Engineer: The target is a bacterial Activator of Hsp90 ATPase homologue 1/2-like C-terminal domain-containing protein: MSEIDHELKIDAAPERVFEALTTLEGVTGWHAPTASGSGEVGSEWVFPYADHPEFRWEITESEAPTRVAWRCTGGPGDSVGTTATFTVTPADGRTLVELRHAGWPGTHGNFRKCNTTWGVLLHHLRDYVETGQSATAFE

The starting design is a 73-residue minibinder: MEELTEEEKKVLSIFSAYQPKKSPEEIAKKLNKAGYKISEEKVEYFLEHEDELFPENEDDIFEILEKIKKNLR

The two are predicted to dock like this:
Amino acid sequence: MSEIDHELKIDAAPERVFEALTTLEGVTGWHAPTASGSGEVGSEWVFPYADHPEFRWEITESEAPTRVAWRCTGGPGDSVGTTATFTVTPADGRTLVELRHAGWPGTHGNFRKCNTTWGVLLHHLRDYVETGQSATAFE
Amino acid sequence: MEELTEEEKKVLSIFSAYQPKKSPEEIAKKLNKAGYKISEEKVEYFLEHEDELFPENEDDIFEILEKIKKNLR
């Protein structure tokens, strides 16, 4: 099993980053503009996109302000069954966010596209949290 | 047509993740405005083969995306 790994530092408190990762207002600001879901453990995010197949994510862990995990329950290709885990830790006056999207059966095709897309999404997360500027996937 | 360089693959991969439904002409215009010399022919080739044309690394995603977005305002 393979994994996608990204990290970035965000100039905001861990609680602000965690809120962006775990609330409907948050995920509509940086990820999917017409998202639905509550953000509670056991619930499902539904991320529809105008120009891409939707993703569905079950929230499997949510430990404020340090960790949240989503398991893909619907999505293109070999995405179903993969797990995206965000860890949020203080780092020298900023916040370190680490994404691991694991459980991939291989490293070609959809894995590569998702790797690039997560980079774009994390850039949008940082912009959203730091400035309030909203941008999402597949604009 | 010359083969796509690593930088060209990286920039096109990032742009496609950011704005996936733009025409080759529009993509080339926007990327050239952002300082990336990429012909419309190369963009079209990339889009036709994007499941095969991946950059070796994407260490510069944040910097490249920021440069692209700045020039799309």

Where do they meet?

Analyst: Mainly along a target helix running from basic Arg112 and Lys113, past Thr116, Gly119 and Val120, to His123, His124 and Asp127. The binder covers its middle with hydrophobic side chains and pairs charges at either end. All structures and binding outcomes here are computed predictions, not measurements. Each trial mutates the best design so far, the template.

Engineer: Is the I61M, E66M variant worse at binding than the starting template?

Analyst: Yes, it is predicted to be far worse. In binder helix 4, Ile61 rests on target Gly119 and Glu66 hydrogen-bonds to target His123. The variant has no reliable placement, and neither mutation can be blamed alone.

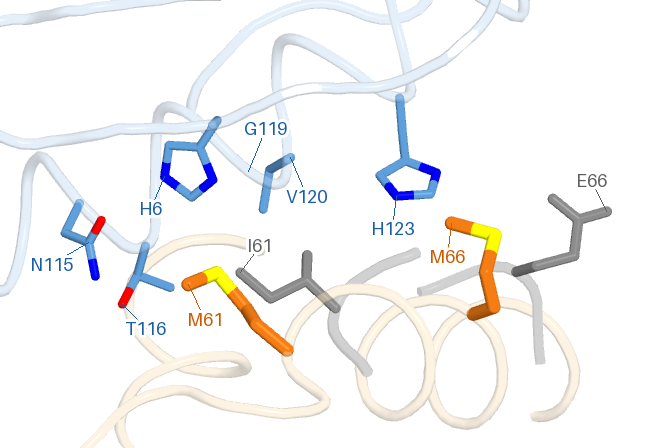
I61M and E66M near target Gly119 and His123, with old side chains gray, new ones orange and target residues blue. These views use one predicted model apiece and draw its polar contacts as dashes; the text counts only contacts that most of the models share.

Engineer: For F54Y with E56P, which way does binding move?

Analyst: Upward, in the prediction. In the binder's loop, Phe54 touches target Arg112; Tyr54 adds a backbone hydrogen bond there and reaches target Lys113 and Thr116. Pro56 meets Arg112 where Glu56 has no steady partner. Broader packing and a stiffer loop may outweigh binder Glu58's lost hydrogen bond to target Asn115. Both mutations enter the template.

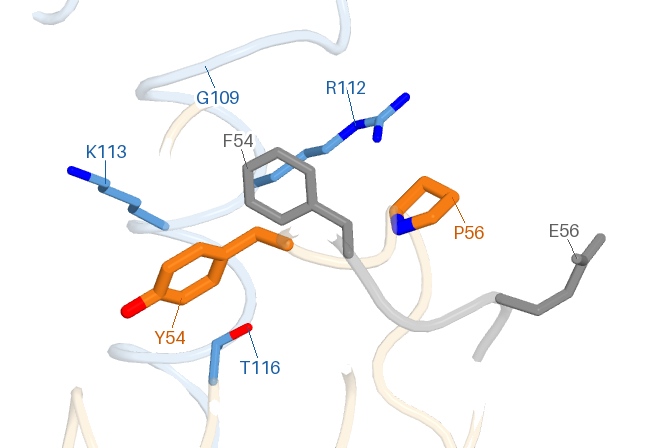
F54Y and E56P beside target Arg112, Lys113 and Thr116.

Engineer: Would I14V bind better or worse than the template?

Analyst: Neither; predicted binding is about the same, so Ile14 stays. In binder helix 1 it lies against target Thr116, while the shorter valine only grazes Thr116 and Val120. The extra methyl seems dispensable.

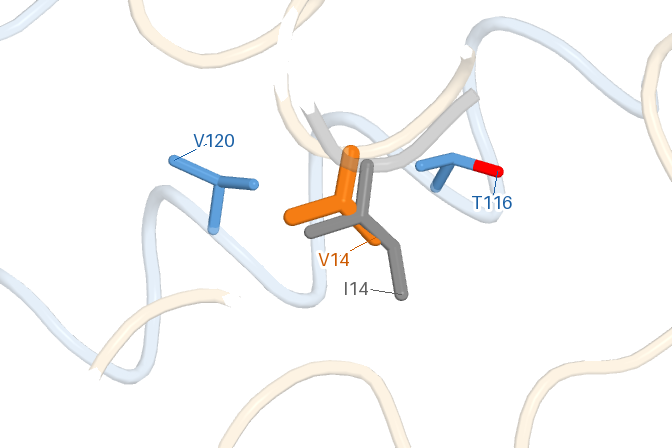
I14V near target Thr116 and Val120.

Engineer: Is I14H worse than the template?

Analyst: Yes, far worse by prediction, with no dependable bound arrangement. A polar ring probably fits poorly where isoleucine meets target Thr116.

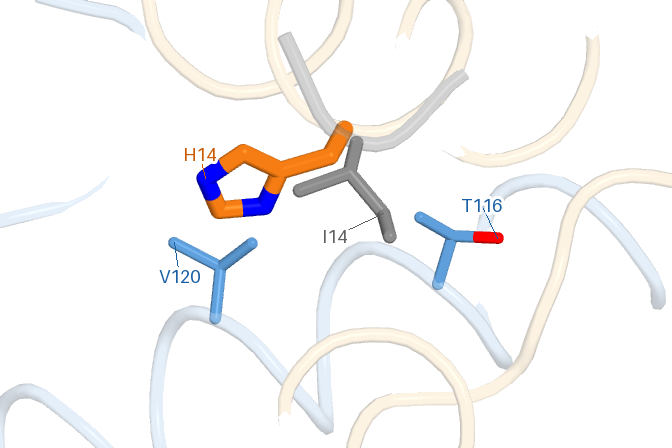
I14H overlaid on the earlier pose, near target Thr116 and Val120.

Engineer: In which direction do Y18N and P56Y take binding?

Analyst: Sharply downward, as modelled. Binder Tyr18, in helix 1, leans on target His124, and binder Pro56 on target Arg112. The variant cannot be placed confidently; losing the former's aromatic ring or the latter's rigidity could be responsible.

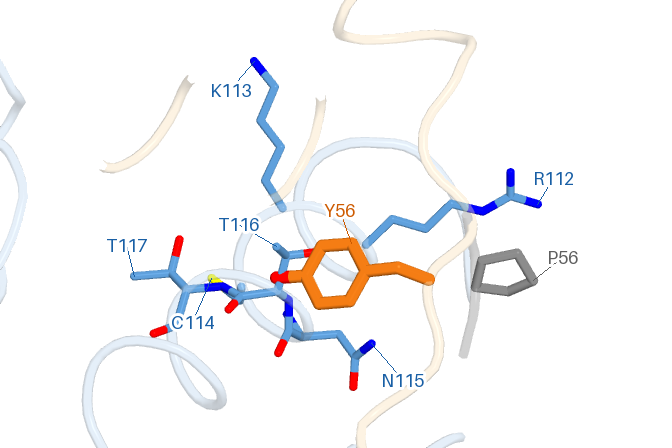
P56Y overlaid on the earlier pose, near target Arg112 and Asn115.

Engineer: Would A17L with E50D bind better or worse?

Analyst: Far worse, the prediction says, and its position is uncertain. Binder Ala17, in helix 1, sits against target Thr117 and Val120, while Glu50 in binder helix 3 forms a salt bridge with target Lys113. Leucine may crowd the interface, or aspartate may fall short.

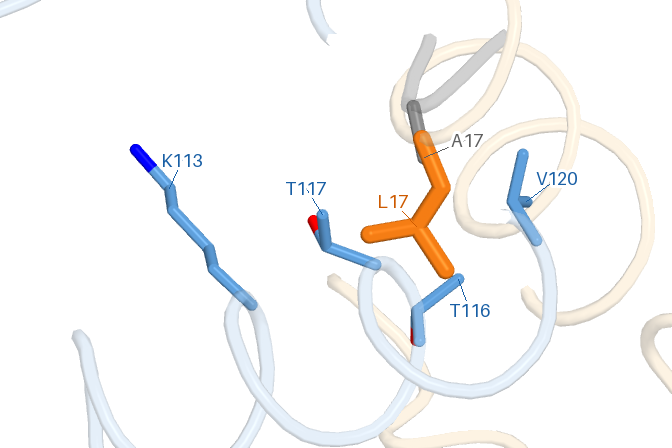
A17L overlaid on the earlier pose, near target Thr117 and Val120.

Engineer: Is the E50W, D51Y variant worse?

Analyst: Yes, it is expected to bind far worse. Both binder acids pair with target Lys113, and the aromatic variant finds no convincing pose. Losing that charge pairing is a plausible cause, as is added bulk.

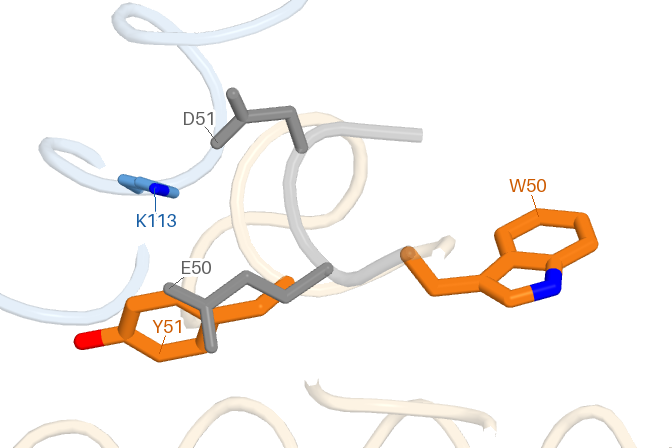
E50W and D51Y overlaid on the earlier pose, near target Lys113.

Engineer: Which way does binding go with A17R and K21Y?

Analyst: Steeply downward, by prediction. Binder Ala17 fits against target Thr117 and Val120, and binder loop residue Lys21 touches the target's Asp51. No trustworthy pose emerges. Arginine may be too large, though this trial cannot separate the mutations.

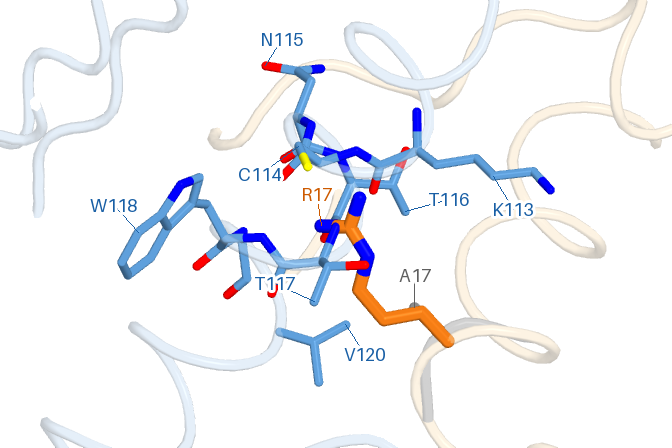
A17R overlaid on the earlier pose, near target Thr117 and Val120.

Engineer: Would K21G with L65M bind better or worse?

Analyst: Better, as predicted binding goes, and both join the template. Gly21 nearly gives up lysine's contact with target Asp51. In binder helix 4, Met65 covers target Val120 and His123 as leucine does, while binder Tyr18 and Ile61 gain contact with Val120. Flexible methionine may let its neighbours settle, but glycine could also contribute.

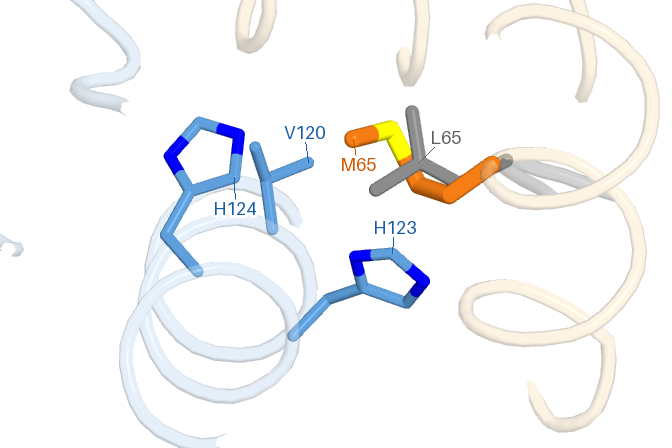
L65M beside target Val120 and His123.

Engineer: Is I14V worse on this template?

Analyst: No, it is predicted to be better, and it is kept. Either side chain only brushes target Thr116 and Val120, but binder Ala17 and Ile61 gain contact with Thr116, and binder Glu50 gains a salt bridge to target Lys113. The smaller residue may permit closer seating in this background.

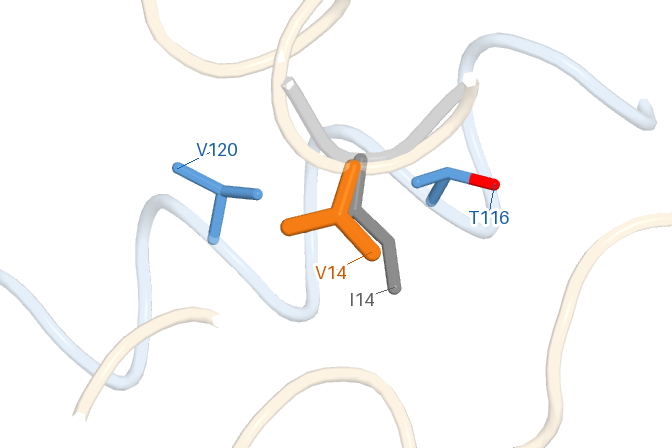
I14V beside target Thr116 and Val120.

Engineer: For K69V, what is the direction of any change?

Analyst: There is no predicted shift, so Lys69 stays. From binder helix 4 it hydrogen-bonds to target His123 and His124 and pairs with Asp127, whereas valine hardly reaches His123 and Asp127. The contacts do not explain this tolerance.

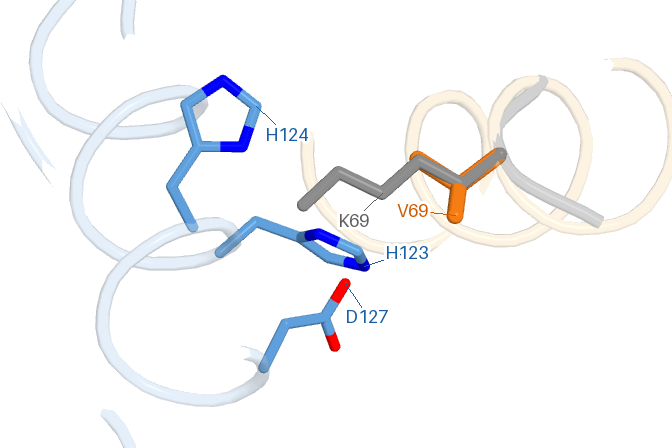
K69V near target His123, His124 and Asp127.

Engineer: Would M65I bind better or worse?

Analyst: Far worse, as modelled. Isoleucine retains target Val120 and His123 and even adds Phe138. However, binder Ala17 and Ile61 lose target Thr116, and binder Lys69 loses its hydrogen bond to His123. Branching near the backbone may shift how the binder sits.

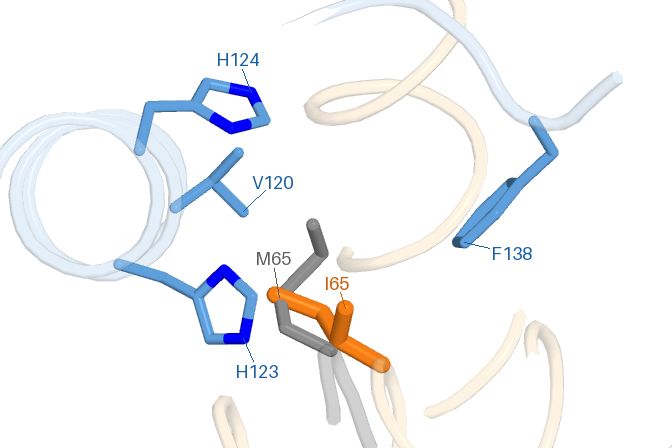
M65I beside target Val120, His123 and Phe138.

Engineer: Is E66F worse than the template?

Analyst: Yes, far worse in the prediction, with no reliable pose. Phenylalanine cannot reproduce glutamate's hydrogen bond to target His123, which suggests that this polar contact matters.

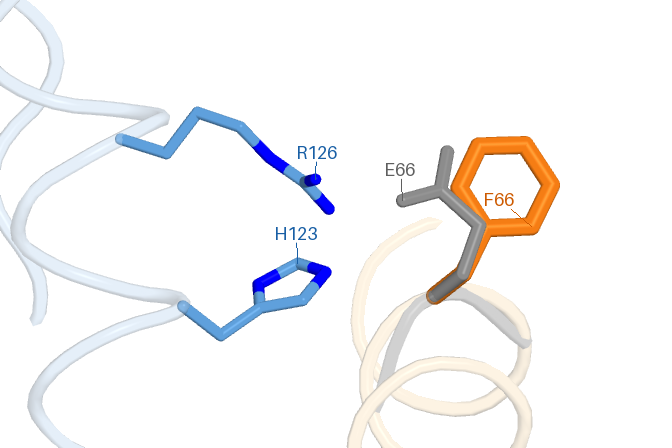
E66F overlaid on the earlier pose, near target His123 and Arg126.

Engineer: Which way does I61A move binding?

Analyst: Predicted binding falls steeply. Binder Ile61 spans target Thr116, Gly119 and Val120, while the variant's placement is uncertain. Alanine is probably too small to fill the space over the glycine.

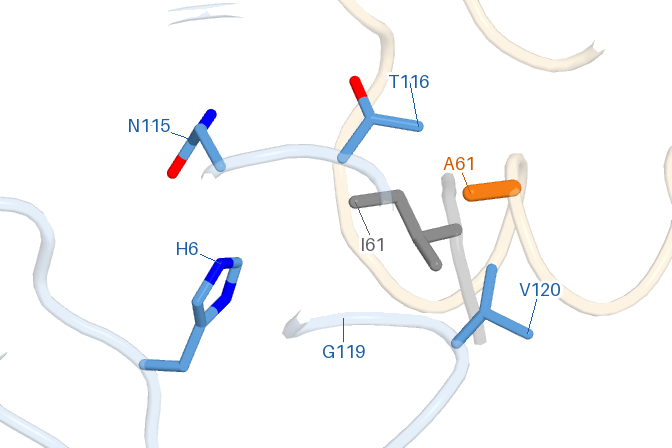
I61A near target Thr116, Gly119 and Val120.

Engineer: Would D51W with E58K bind better or worse?

Analyst: Worse, by prediction. Binder Asp51 only skims target Arg112 and Lys113 here; tryptophan lies against Lys113, but binder Glu50 loses its salt bridge there. In the binder's loop, Glu58 contacts target His6 and Glu7, hydrogen-bonding to the latter's backbone, whereas Lys58 touches target Asp5 and His6. These losses may outweigh a new salt bridge from binder Glu66 to target Arg126.

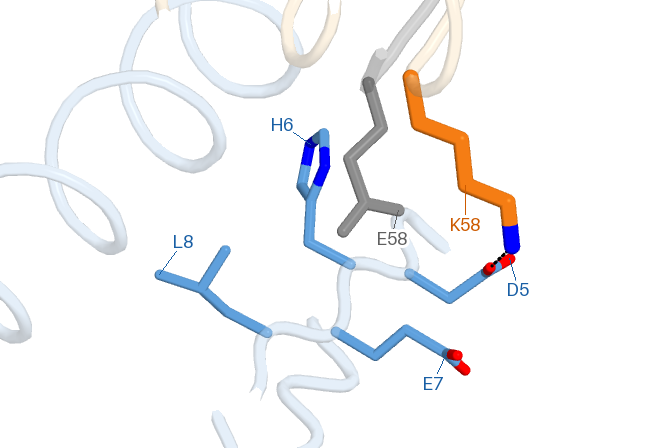
E58K near target Asp5, His6 and Glu7.

Engineer: Is E58P worse than the template?

Analyst: No, it is predicted to be better and is carried forward. Proline trades glutamate's contacts with target His6 and Glu7 for packing against Asn115, perhaps also holding the loop in a suitable shape.

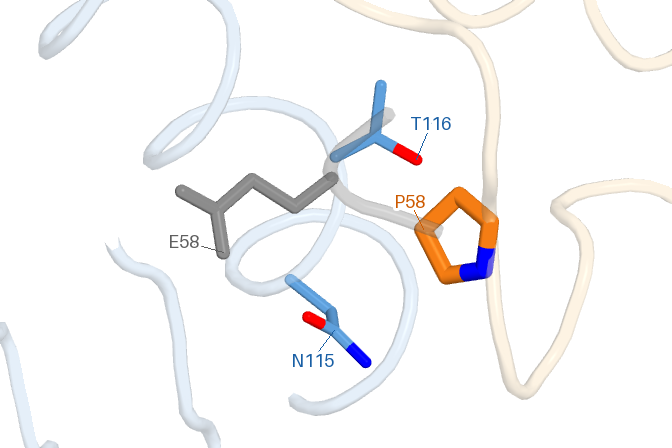
E58P near target Asn115 and Thr116, with the old binder overlaid on the new pose.

Engineer: For P55V, which way does binding change?

Analyst: Sharply downward, as computed. Binder Pro55 only grazes target Arg112 and Thr116, and valine grazes just Thr116. Yet binder Pro20 loses target His52, and binder Asp51 loses its salt bridge to target Lys113. Proline probably matters by shaping the loop.

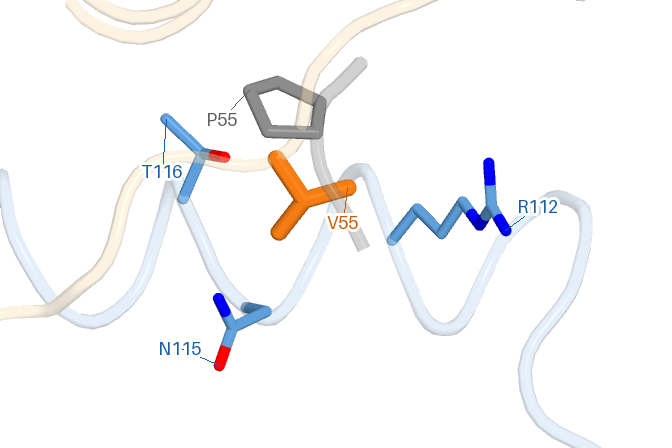
P55V near target Arg112 and Thr116.

Engineer: Which design is best overall?

Analyst: The one carrying I14V, K21G, F54Y, E56P, E58P and L65M, which has a confidently modelled interface and is predicted to bind far better than the start: MEELTEEEKKVLSVFSAYQPGKSPEEIAKKLNKAGYKISEEKVEYFLEHEDELYPPNPDDIFEIMEKIKKNLR

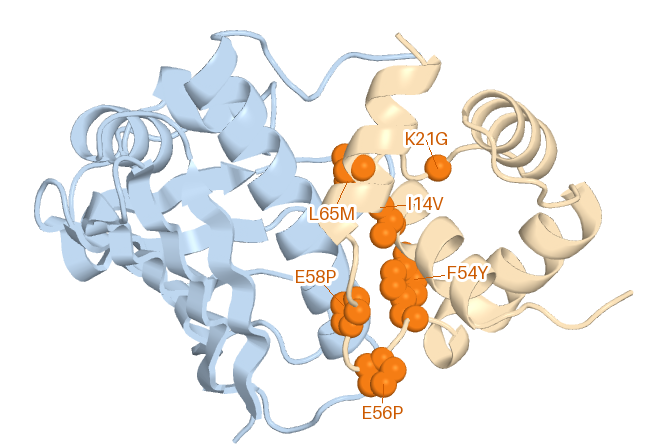
The final complex, with the target pale blue, the binder pale orange and side chains that differ from the start as orange spheres.

Engineer: What does this target want from a binder?

Analyst: The predictions favor hydrophobic cover from target Thr116 to His124, supplied by binder Tyr18, Ile61, Phe62 and Met65, with small Val14 and Ala17 alongside. They favor binder acids at 50 and 51 facing target Lys113, and glutamate at 66 for target His123; binder Lys69 appears more negotiable. A binder loop with Tyr54 and prolines at 55, 56 and 58 suits the surface around target Arg112 and Asn115.

On the binder, they argue against histidine at 14, valine at 55, alanine at 61, isoleucine at 65 and phenylalanine at 66. Bulk at 17 and aromatics at 50 and 51 also look unfavorable, although that evidence comes only from paired mutations.